# Designing a minibinder against a bacterial DUF4288 domain-containing protein

Target sequence: MWIFTNKGFLSIVEDRNDPERLLVRARYEGDIERHFGGAVEVLELEDSDYRFRAFLPREEVRTAIDRELSSLDYGNFKNSFDCDNVSLSKAVREERHDALFRVWSTMVESQEAVRRP

Starting binder: GVLDAIRQVLERLAARDGHTTGPYEVSVFVNARDADGRLRDVRAYLVLSRRTGKLNVAWLDARTARLVRMTPAQKEDAGREVLAILRAMQ

Predicted starting complex, target first:
């Protein structure tokens, strides 16, 4: 599962070795902690596709996602990222906003490709 | 060393399994001593980058998934057991 929130981007997959845990993965420092709190143990893996990873109880991940849904108060997701992450540098916020726009553009292109033979 | 041998076995396993995208990830469970000398059930979380060949290893408590403090010598001993298990999987 890929989840984009105004706190960041998470990849969430099963832990093949424990059905009561999930493997939460992120590309950016802080994205996991912004969802789960600063006490979470985050692994950093150099030169990996997802540099940051945490094995978290399934219930803890469910609770964090429910909190994101319950607190959702924006009409434009990409603009909400800029407003809610002012602690990040302007350059980082701009790059991350531009990346989100590229995701949106990619999915528009995919939609058009499916409609055309 | 032991980590390079692990990397080489993981490269062969990834190729055998037809793994073509993203890192190759394996967990191997061993008993190992922590820095306090206590025998622990340890999960060696192995992540091989197929793009760069970089091997990352995290030594986790098998029950809690928290990092286990281990000395370099303890990691090497546990790594030899990990290597033996991986070789048996080929």
């Amino acid at each position: 599962m890929w989840i984009f929130t105004n706190k960041g981007f998470l990849s969430i997959v099963e832990d093949r070795n424990d059905p009561e845990r999930l493997l939460v993965r992120a590309r950016y420092e802080g994205d996991i902690e912004r969802h789960f709190g600063g006490a979470v143990e985050v692994l950093e893996l150099e030169d990996s596709d997802y540099r940051f990873r945490a094995f978290l109880p399934r219930e803890e991940v469910r609770t964090a996602i429910d909190r994101e849904l319950s607190s959702l108060d924006y009409g434009n997701f990409k603009n909400s990222f800029d407003c809610d992450n002012v602690s990040l540098s302007k350059a980082v916020r701009e790059e991350r906003h531009d990346a989100l726009f590229r995701v949106w553009s990619t999915m528009v292109e995919s939609q058009e490709a499916v409609r055309r033979p | 060393g032991v980590l390079d041998a692990i990397r080489q076995v993981l490269e062969r396993l990834a190729a055998r399994d037809g793994h073509t995208t993203g890192p190759y990830e394996v967990s191997v469970f061993v008993n190992a001593r922590d820095a306090d000398g206590r025998l622990r059930d340890v999960r060696a979380y192995l992540v091989l980058s197929r793009r760069t060949g970089k091997l990352n290893v995290a030594w986790l408590d098998a029950r809690t998934a928290r990092l286990v403090r281990m000395t370099p010598a303890q990691k090497e001993d546990a790594g030899r057991e990990v290597l033996a298990i991986l070789r048996a999987m080929q």

All structures and effects on binding here are a prediction model's best guesses, not measurements.

## Trial 1: Phe29Tyr/Asn56Arg

The model suggests that Phe29Tyr/Asn56Arg lowers affinity for the target. Either ring at binder position 29 rests against target Asn17. Arg56 stays on target Leu45 and trades a hydrogen bond to the backbone of target Glu46 for salt bridges with Glu46 and Asp47. However, the binder loses its Lys54 bridge to Glu46 and its Glu25 bridge to target Arg25, so the new pairs may merely replace existing ones. The starting design remains the running best.

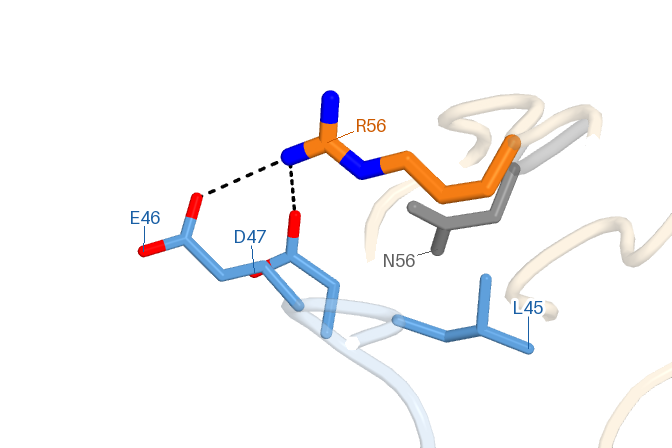
Asn56Arg beside target Leu45, Glu46 and Asp47, with the old side chain gray, the new one orange and target residues blue. Dashes in these pictures mark polar contacts in a single prediction; a bond that most other predictions lack is treated as absent in the text.

## Trial 2: Arg43Ile/Tyr45Ile

Our model suggests that Arg43Ile/Tyr45Ile severely hinders recognition, leaving no reliable bound arrangement. On the binder's second strand, Arg43 reaches target Asp15, Asn17 and Phe55, while Tyr45 lies against target Leu43, Arg53 and Phe55 and hydrogen-bonds to Arg53. Isoleucine offers neither their reach nor their polar groups. The pair is dropped.

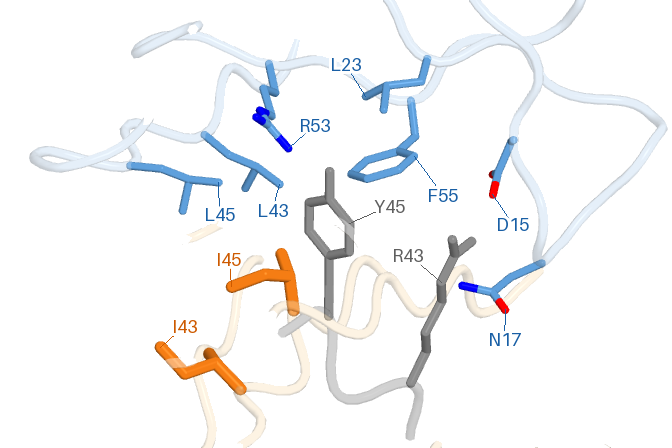
Arg43Ile and Tyr45Ile with target Asp15, Asn17, Leu43, Arg53 and Phe55.

## Trial 3: Glu25Ala/Tyr45Val

For Glu25Ala/Tyr45Val, the predicted call is much worse. Again the model cannot place the binder with confidence. Alanine cannot make Glu25's salt bridges to target Arg25 and Arg53, and valine lacks Tyr45's ring and hydroxyl. Losing Tyr45 is common to this trial and the previous one, which suggests it matters, though neither isolates it.

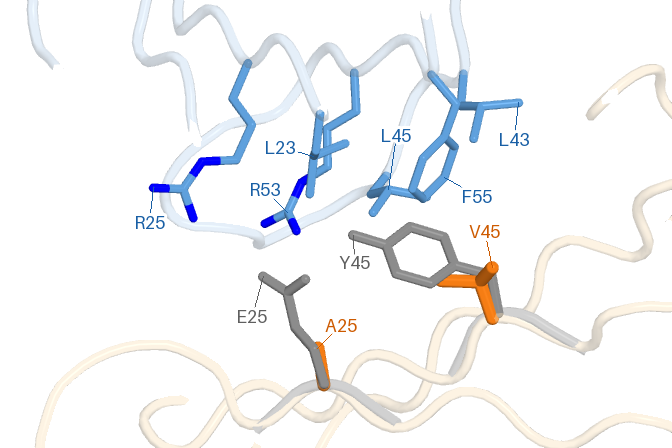
Glu25Ala and Tyr45Val laid onto the earlier design's pose, near target Arg25, Arg53 and Phe55.

## Trial 4: Leu67Gln

So here's the deal with Leu67Gln: it is predicted to bind about the same. Both versions of this binder loop residue touch target Glu41 and Leu43 and hydrogen-bond to Glu41 through the backbone. That bond needs no particular side chain, which may explain the tolerance. Leu67 stays for now.

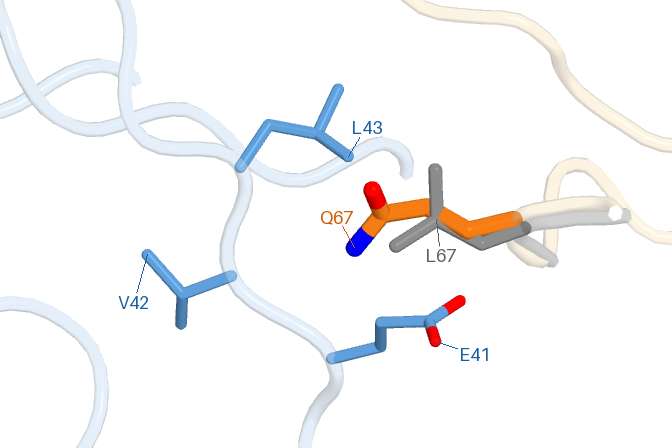
Leu67Gln beside target Glu41, Val42 and Leu43.

## Trial 5: Gly79Ala

The predicted outcome for Gly79Ala is essentially unchanged affinity. Alanine generally suits a helix better than glycine, but this spot on the binder's second helix has no lasting target contact with either. The change is not kept.

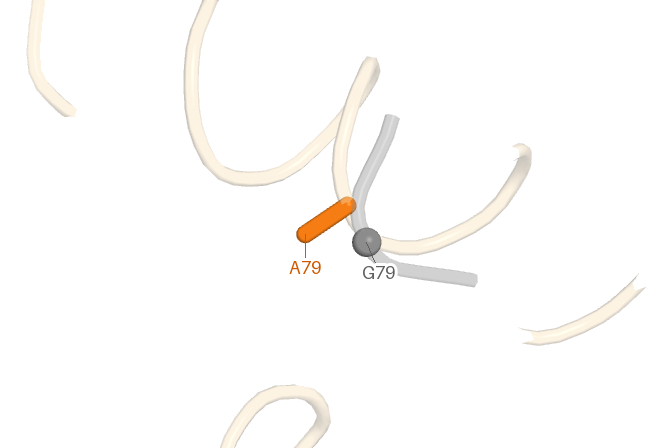
Gly79Ala, with no target residue close enough to draw.

## Trial 6: Ser27Asp/Leu39Glu

Ser27Asp/Leu39Glu is predicted to improve binding. Ser27, on the binder's first strand, only grazes target Asn17, whereas Asp27 hydrogen-bonds to it and forms a salt bridge with target Arg16. This apparently outweighs some losses, including binder Glu25's bridge to target Arg25 and binder Arg43's hydrogen bond to Asn17. Position 39 makes no persistent contact, so Asp27 is the likelier contributor, though it is not tested alone. Both changes enter the running best.

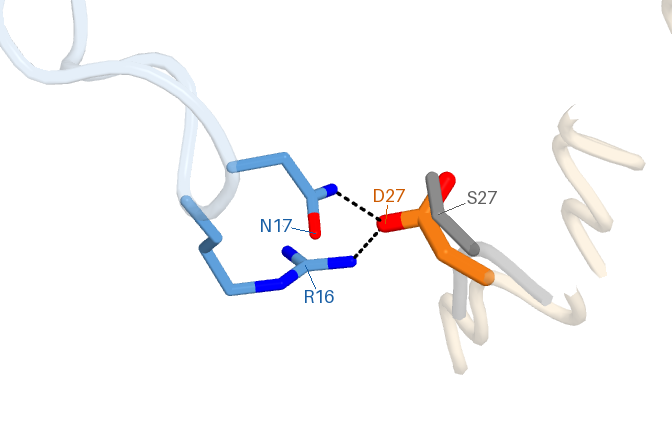
Ser27Asp beside target Arg16 and Asn17.

## Trial 7: Arg43Ser/Leu67Arg

The model suggests that Arg43Ser/Leu67Arg leaves affinity lower than before. Binder Arg67 adds a salt bridge to target Glu41 and a hydrogen bond to the backbone of target Val42. Little Ser43, however, gives up arginine's contacts with target Asp15, Asn17 and Phe55. Either change could be responsible, and both are discarded.

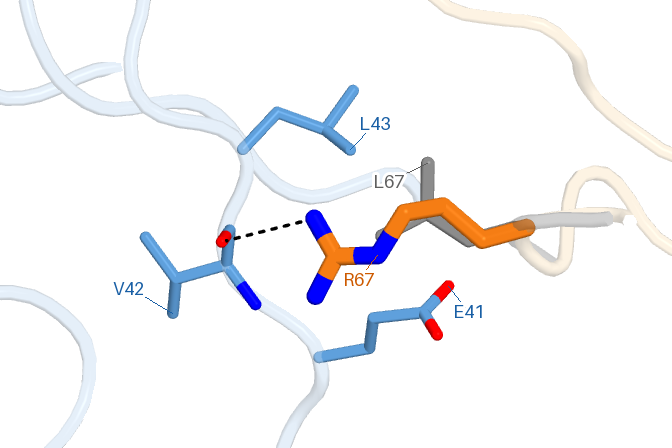
Leu67Arg beside target Glu41, Val42 and Leu43.

## Trial 8: Val26Lys

Our model suggests that Val26Lys does not noticeably affect recognition. Binder Val26 only brushes target Arg16, and lysine finds no consistent partner. Strand side chains alternate direction, so this one probably points away from the face used by Glu25 and Asp27. Valine stays.

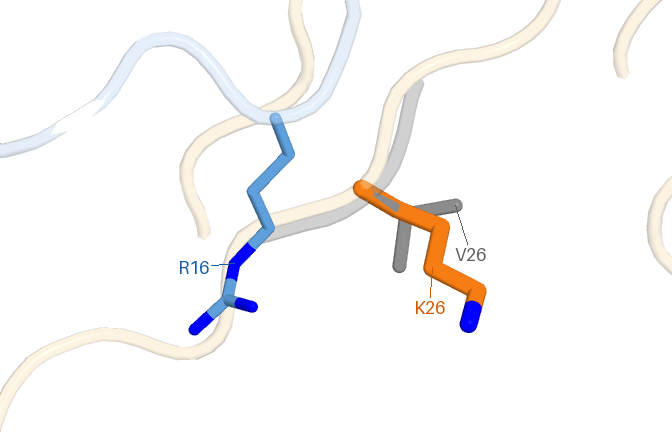
Val26Lys near target Arg16.

## Trial 9: Glu25Asp/Ala65Asn

For Glu25Asp/Ala65Asn, the computed call is worse. The shorter acid at binder position 25 still pairs with target Arg53. In the binder's loop, Ala65 nestles against target Arg21 and Phe55, while Asn65 keeps only Phe55. A larger, polar residue may fit that spot poorly, but the shortened acid could also contribute. Neither is kept.

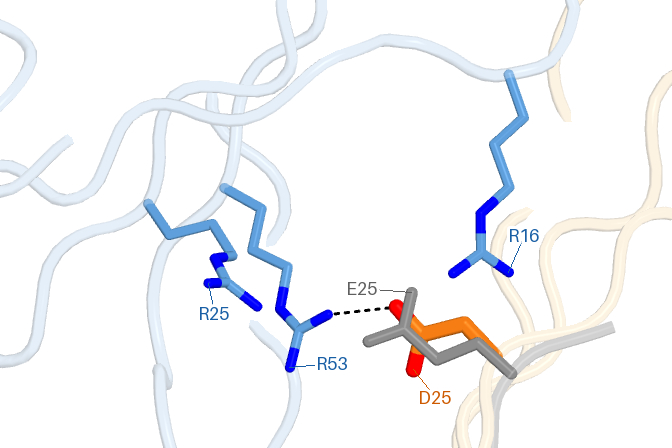
Glu25Asp with target Arg16, Arg25 and Arg53.

## Trial 10: Lys54Arg

With Lys54Arg, the variant is expected to bind about as well as the running best. Lys54, on the binder's third strand, already touches target Glu46 and Asp47 and bridges to Glu46. Arginine bridges to both, but an extra ion pair exposed to water often buys little. Lysine stays.

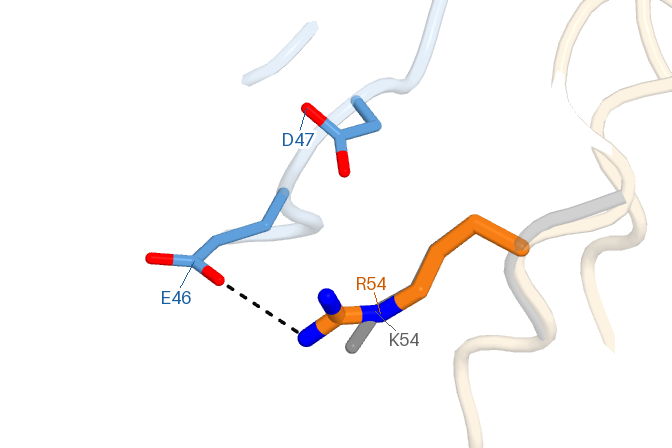
Lys54Arg beside target Glu46 and Asp47.

## Trial 11: Ala58Val/Leu67Gln

The predicted outcome for Ala58Val/Leu67Gln is a gain of affinity. Ala58, on the binder's third strand, touches only target Leu43. Valine reaches target Leu45 too, although binder Tyr45 loses its contact with Leu43. Gln67 keeps leucine's contacts and was neutral alone in trial 4, so the gain probably comes from valine covering this hydrophobic patch more fully. Both changes join the running best.

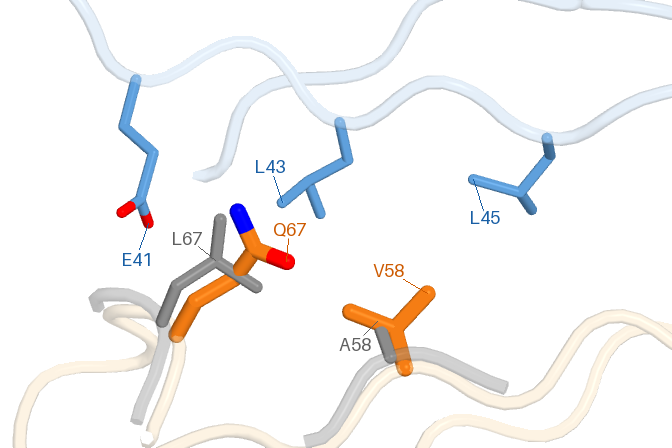
Ala58Val and Leu67Gln with target Glu41, Leu43 and Leu45.

## Trial 12: Arg66Asp

Arg66Asp weakens predicted binding. Arg66, in the binder's loop, lies against target Glu41. Aspartate loses that packing and puts a negative charge next to another, so repulsion is a plausible part of the cost. Arginine stays.

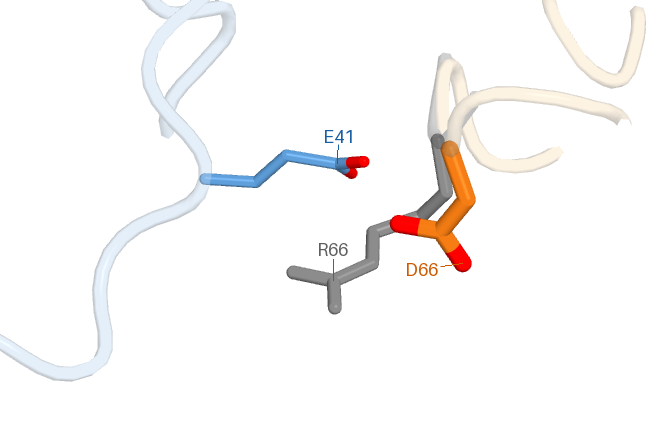
Arg66Asp beside target Glu41.

## Trial 13: Arg43Leu

The model suggests that Arg43Leu leaves affinity about where it was. Binder Arg43 bridges to target Asp15 and touches Asn17 and Phe55, yet leucine only skims Asn17. Arginine also sits near the positive target Arg21, so relieving that repulsion may offset the losses. The change is not kept, but it suggests that the Asp15 bridge is dispensable here.

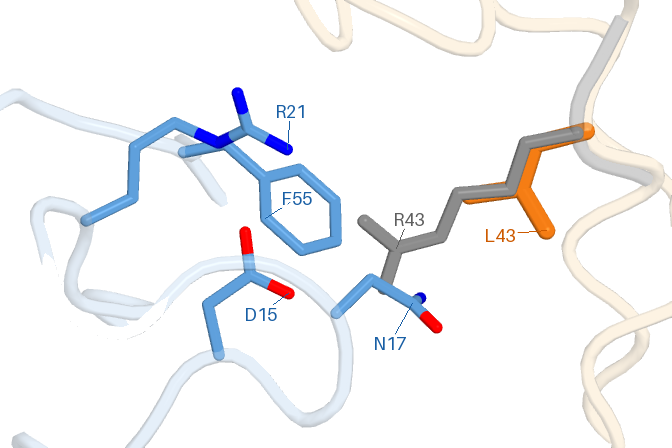
Arg43Leu with target Asp15, Asn17, Arg21 and Phe55.

## Trial 14: Asp27Ala/Arg43Gln

Our model suggests that Asp27Ala/Arg43Gln greatly hinders recognition. The binder loses its salt bridges to target Arg16 and Asp15, and both new residues make only glancing contact with target Asn17. Since leucine at 43 was tolerated, losing Asp27 is the stronger suspect, though removing both holds on this target loop may compound the damage. The pair is dropped.

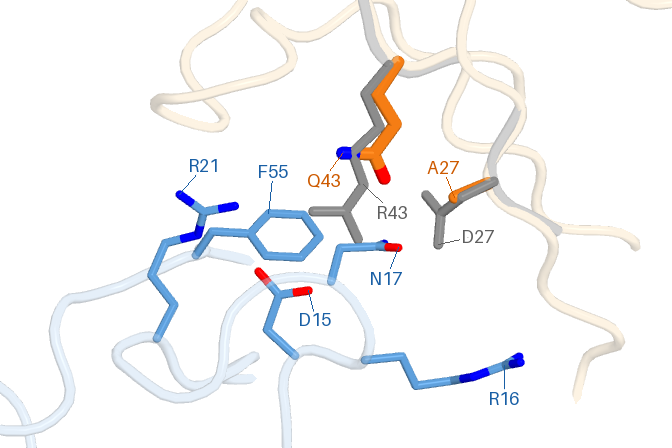
Asp27Ala and Arg43Gln with target Asp15, Arg16, Asn17, Arg21 and Phe55.

## Trial 15: Val47Thr/Leu60His

For Val47Thr/Leu60His, the predicted call is far worse, with no trustworthy docked structure. In the running best, binder Val47 sits on target Leu45, and binder Leu60 on target Leu43 and Phe55. Both changes bring polar atoms to a greasy surface, where shedding water is presumably costly. Neither is carried forward.

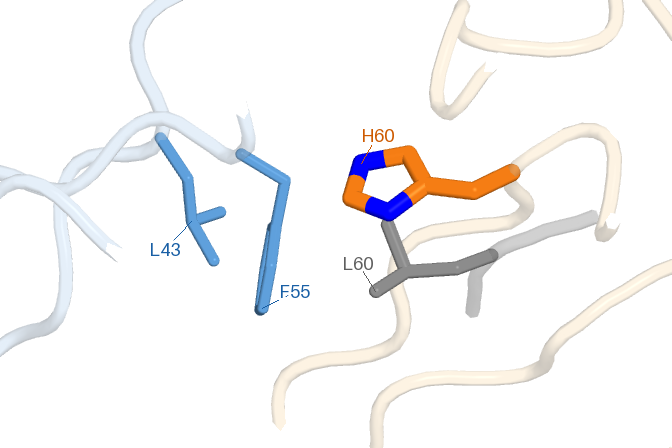
Leu60His beside target Leu43 and Phe55.

## Trial 16: Phe29Tyr/Arg66Met

As for Phe29Tyr/Arg66Met, it is modelled to bind worse. Binder Tyr29 adds a hydrogen bond to target Asn17, and Met66 still touches target Glu41, so the contacts do not explain the drop. Losing a positive charge near Glu41 would fit trial 12, but Tyr29 also appeared in trial 1's poorer variant. Both are discarded.

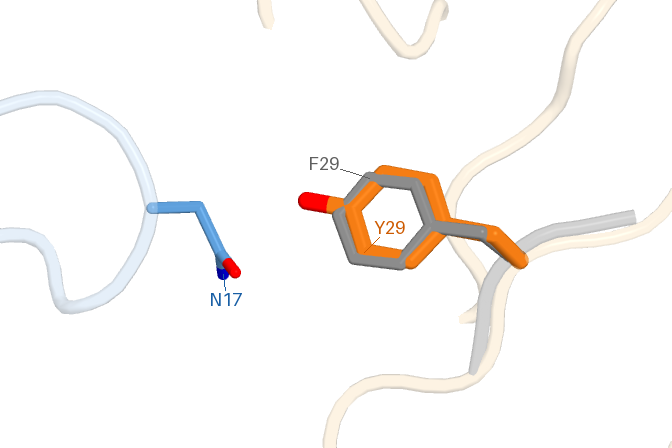
Phe29Tyr beside target Asn17.

## Trial 17: Arg43Pro/Thr64Asn

The predicted outcome for Arg43Pro/Thr64Asn is a large loss of affinity. Binder position 64 just grazes target Arg21 either way. Pro43 loses arginine's contacts, but leucine shed most of those without harm. More likely, proline disrupts the binder's second strand, since it lacks a backbone NH for sheet pairing. The pair is dropped.

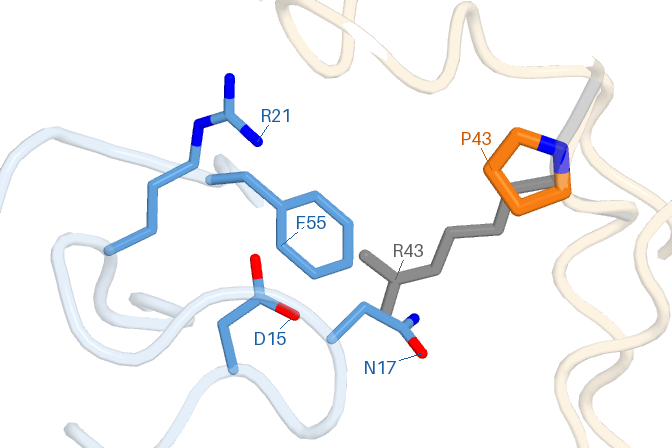
Arg43Pro with target Asp15, Asn17, Arg21 and Phe55.

## Trial 18: Pro23Asp

Pro23Asp is predicted to improve binding. Pro23, on the binder's first strand, only rests on target Asp49. Aspartate also touches target Ser48, hydrogen-bonds to the backbone of target Asp49 and Tyr50, and forms a salt bridge with target Arg53. Binder Tyr45 regains its packing against Arg53, and binder Thr52 gains a hydrogen bond to the backbone of target Asp47. This network apparently outweighs the nearby negative charge of Asp49, and the change is kept.

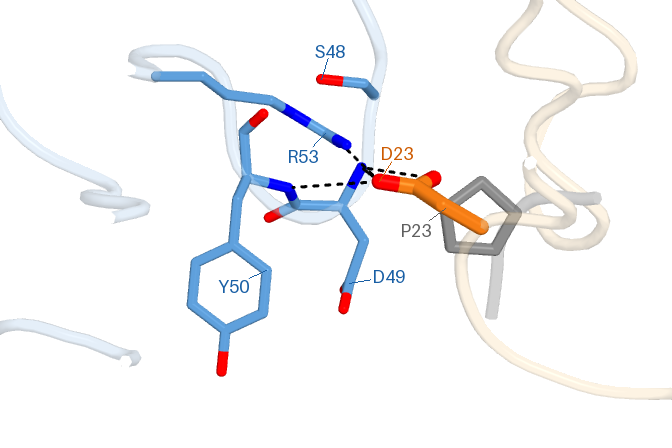
Pro23Asp with target Ser48, Asp49, Tyr50 and Arg53.

## The overall best design

The best design carries Pro23Asp/Ser27Asp/Leu39Glu/Ala58Val/Leu67Gln. It is predicted to bind far better than the start, with a confidently modelled interface.

Final binder: GVLDAIRQVLERLAARDGHTTGDYEVDVFVNARDADGRERDVRAYLVLSRRTGKLNVVWLDARTARQVRMTPAQKEDAGREVLAILRAMQ

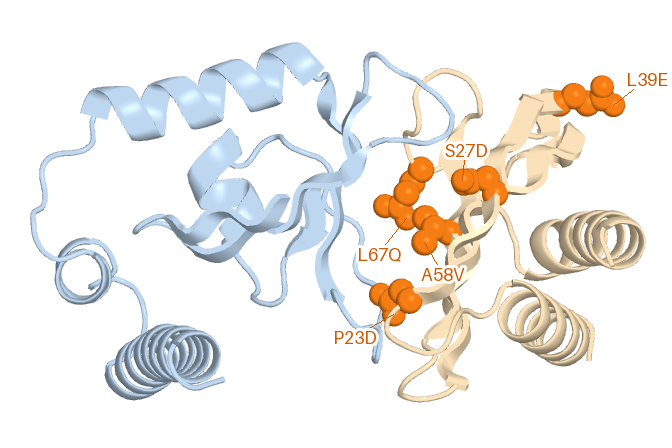
The final complex, with the target pale blue, the binder pale orange and side chains that differ from the start as orange spheres.

## What this target wants from a binder

The predictions favor a row of acids at binder positions 23, 25 and 27, facing target Arg53, Arg25 and Arg16. They also favor hydrophobic cover for target Leu43, Leu45 and Phe55, supplied by binder Val47, Val58, Leu60 and the small Ala65, with Tyr45 spanning Phe55 and Arg53. Much of this evidence comes from paired changes, so individual roles are inferred.

At the edges, the model favors keeping binder Phe29 on target Asn17, Asn56 by the backbone of target Glu46, and Arg66 beside target Glu41. It accepts lysine or arginine at binder position 54, leucine or glutamine at 67, and arginine or leucine at 43.

The predictions argue against an acid at binder position 66, proline in the second strand, small aliphatic replacements for Tyr45, and polar groups in place of Val47 and Leu60. Extra salt bridges to target Glu41, Glu46 or Asp47 bring no predicted gain in the variants tried.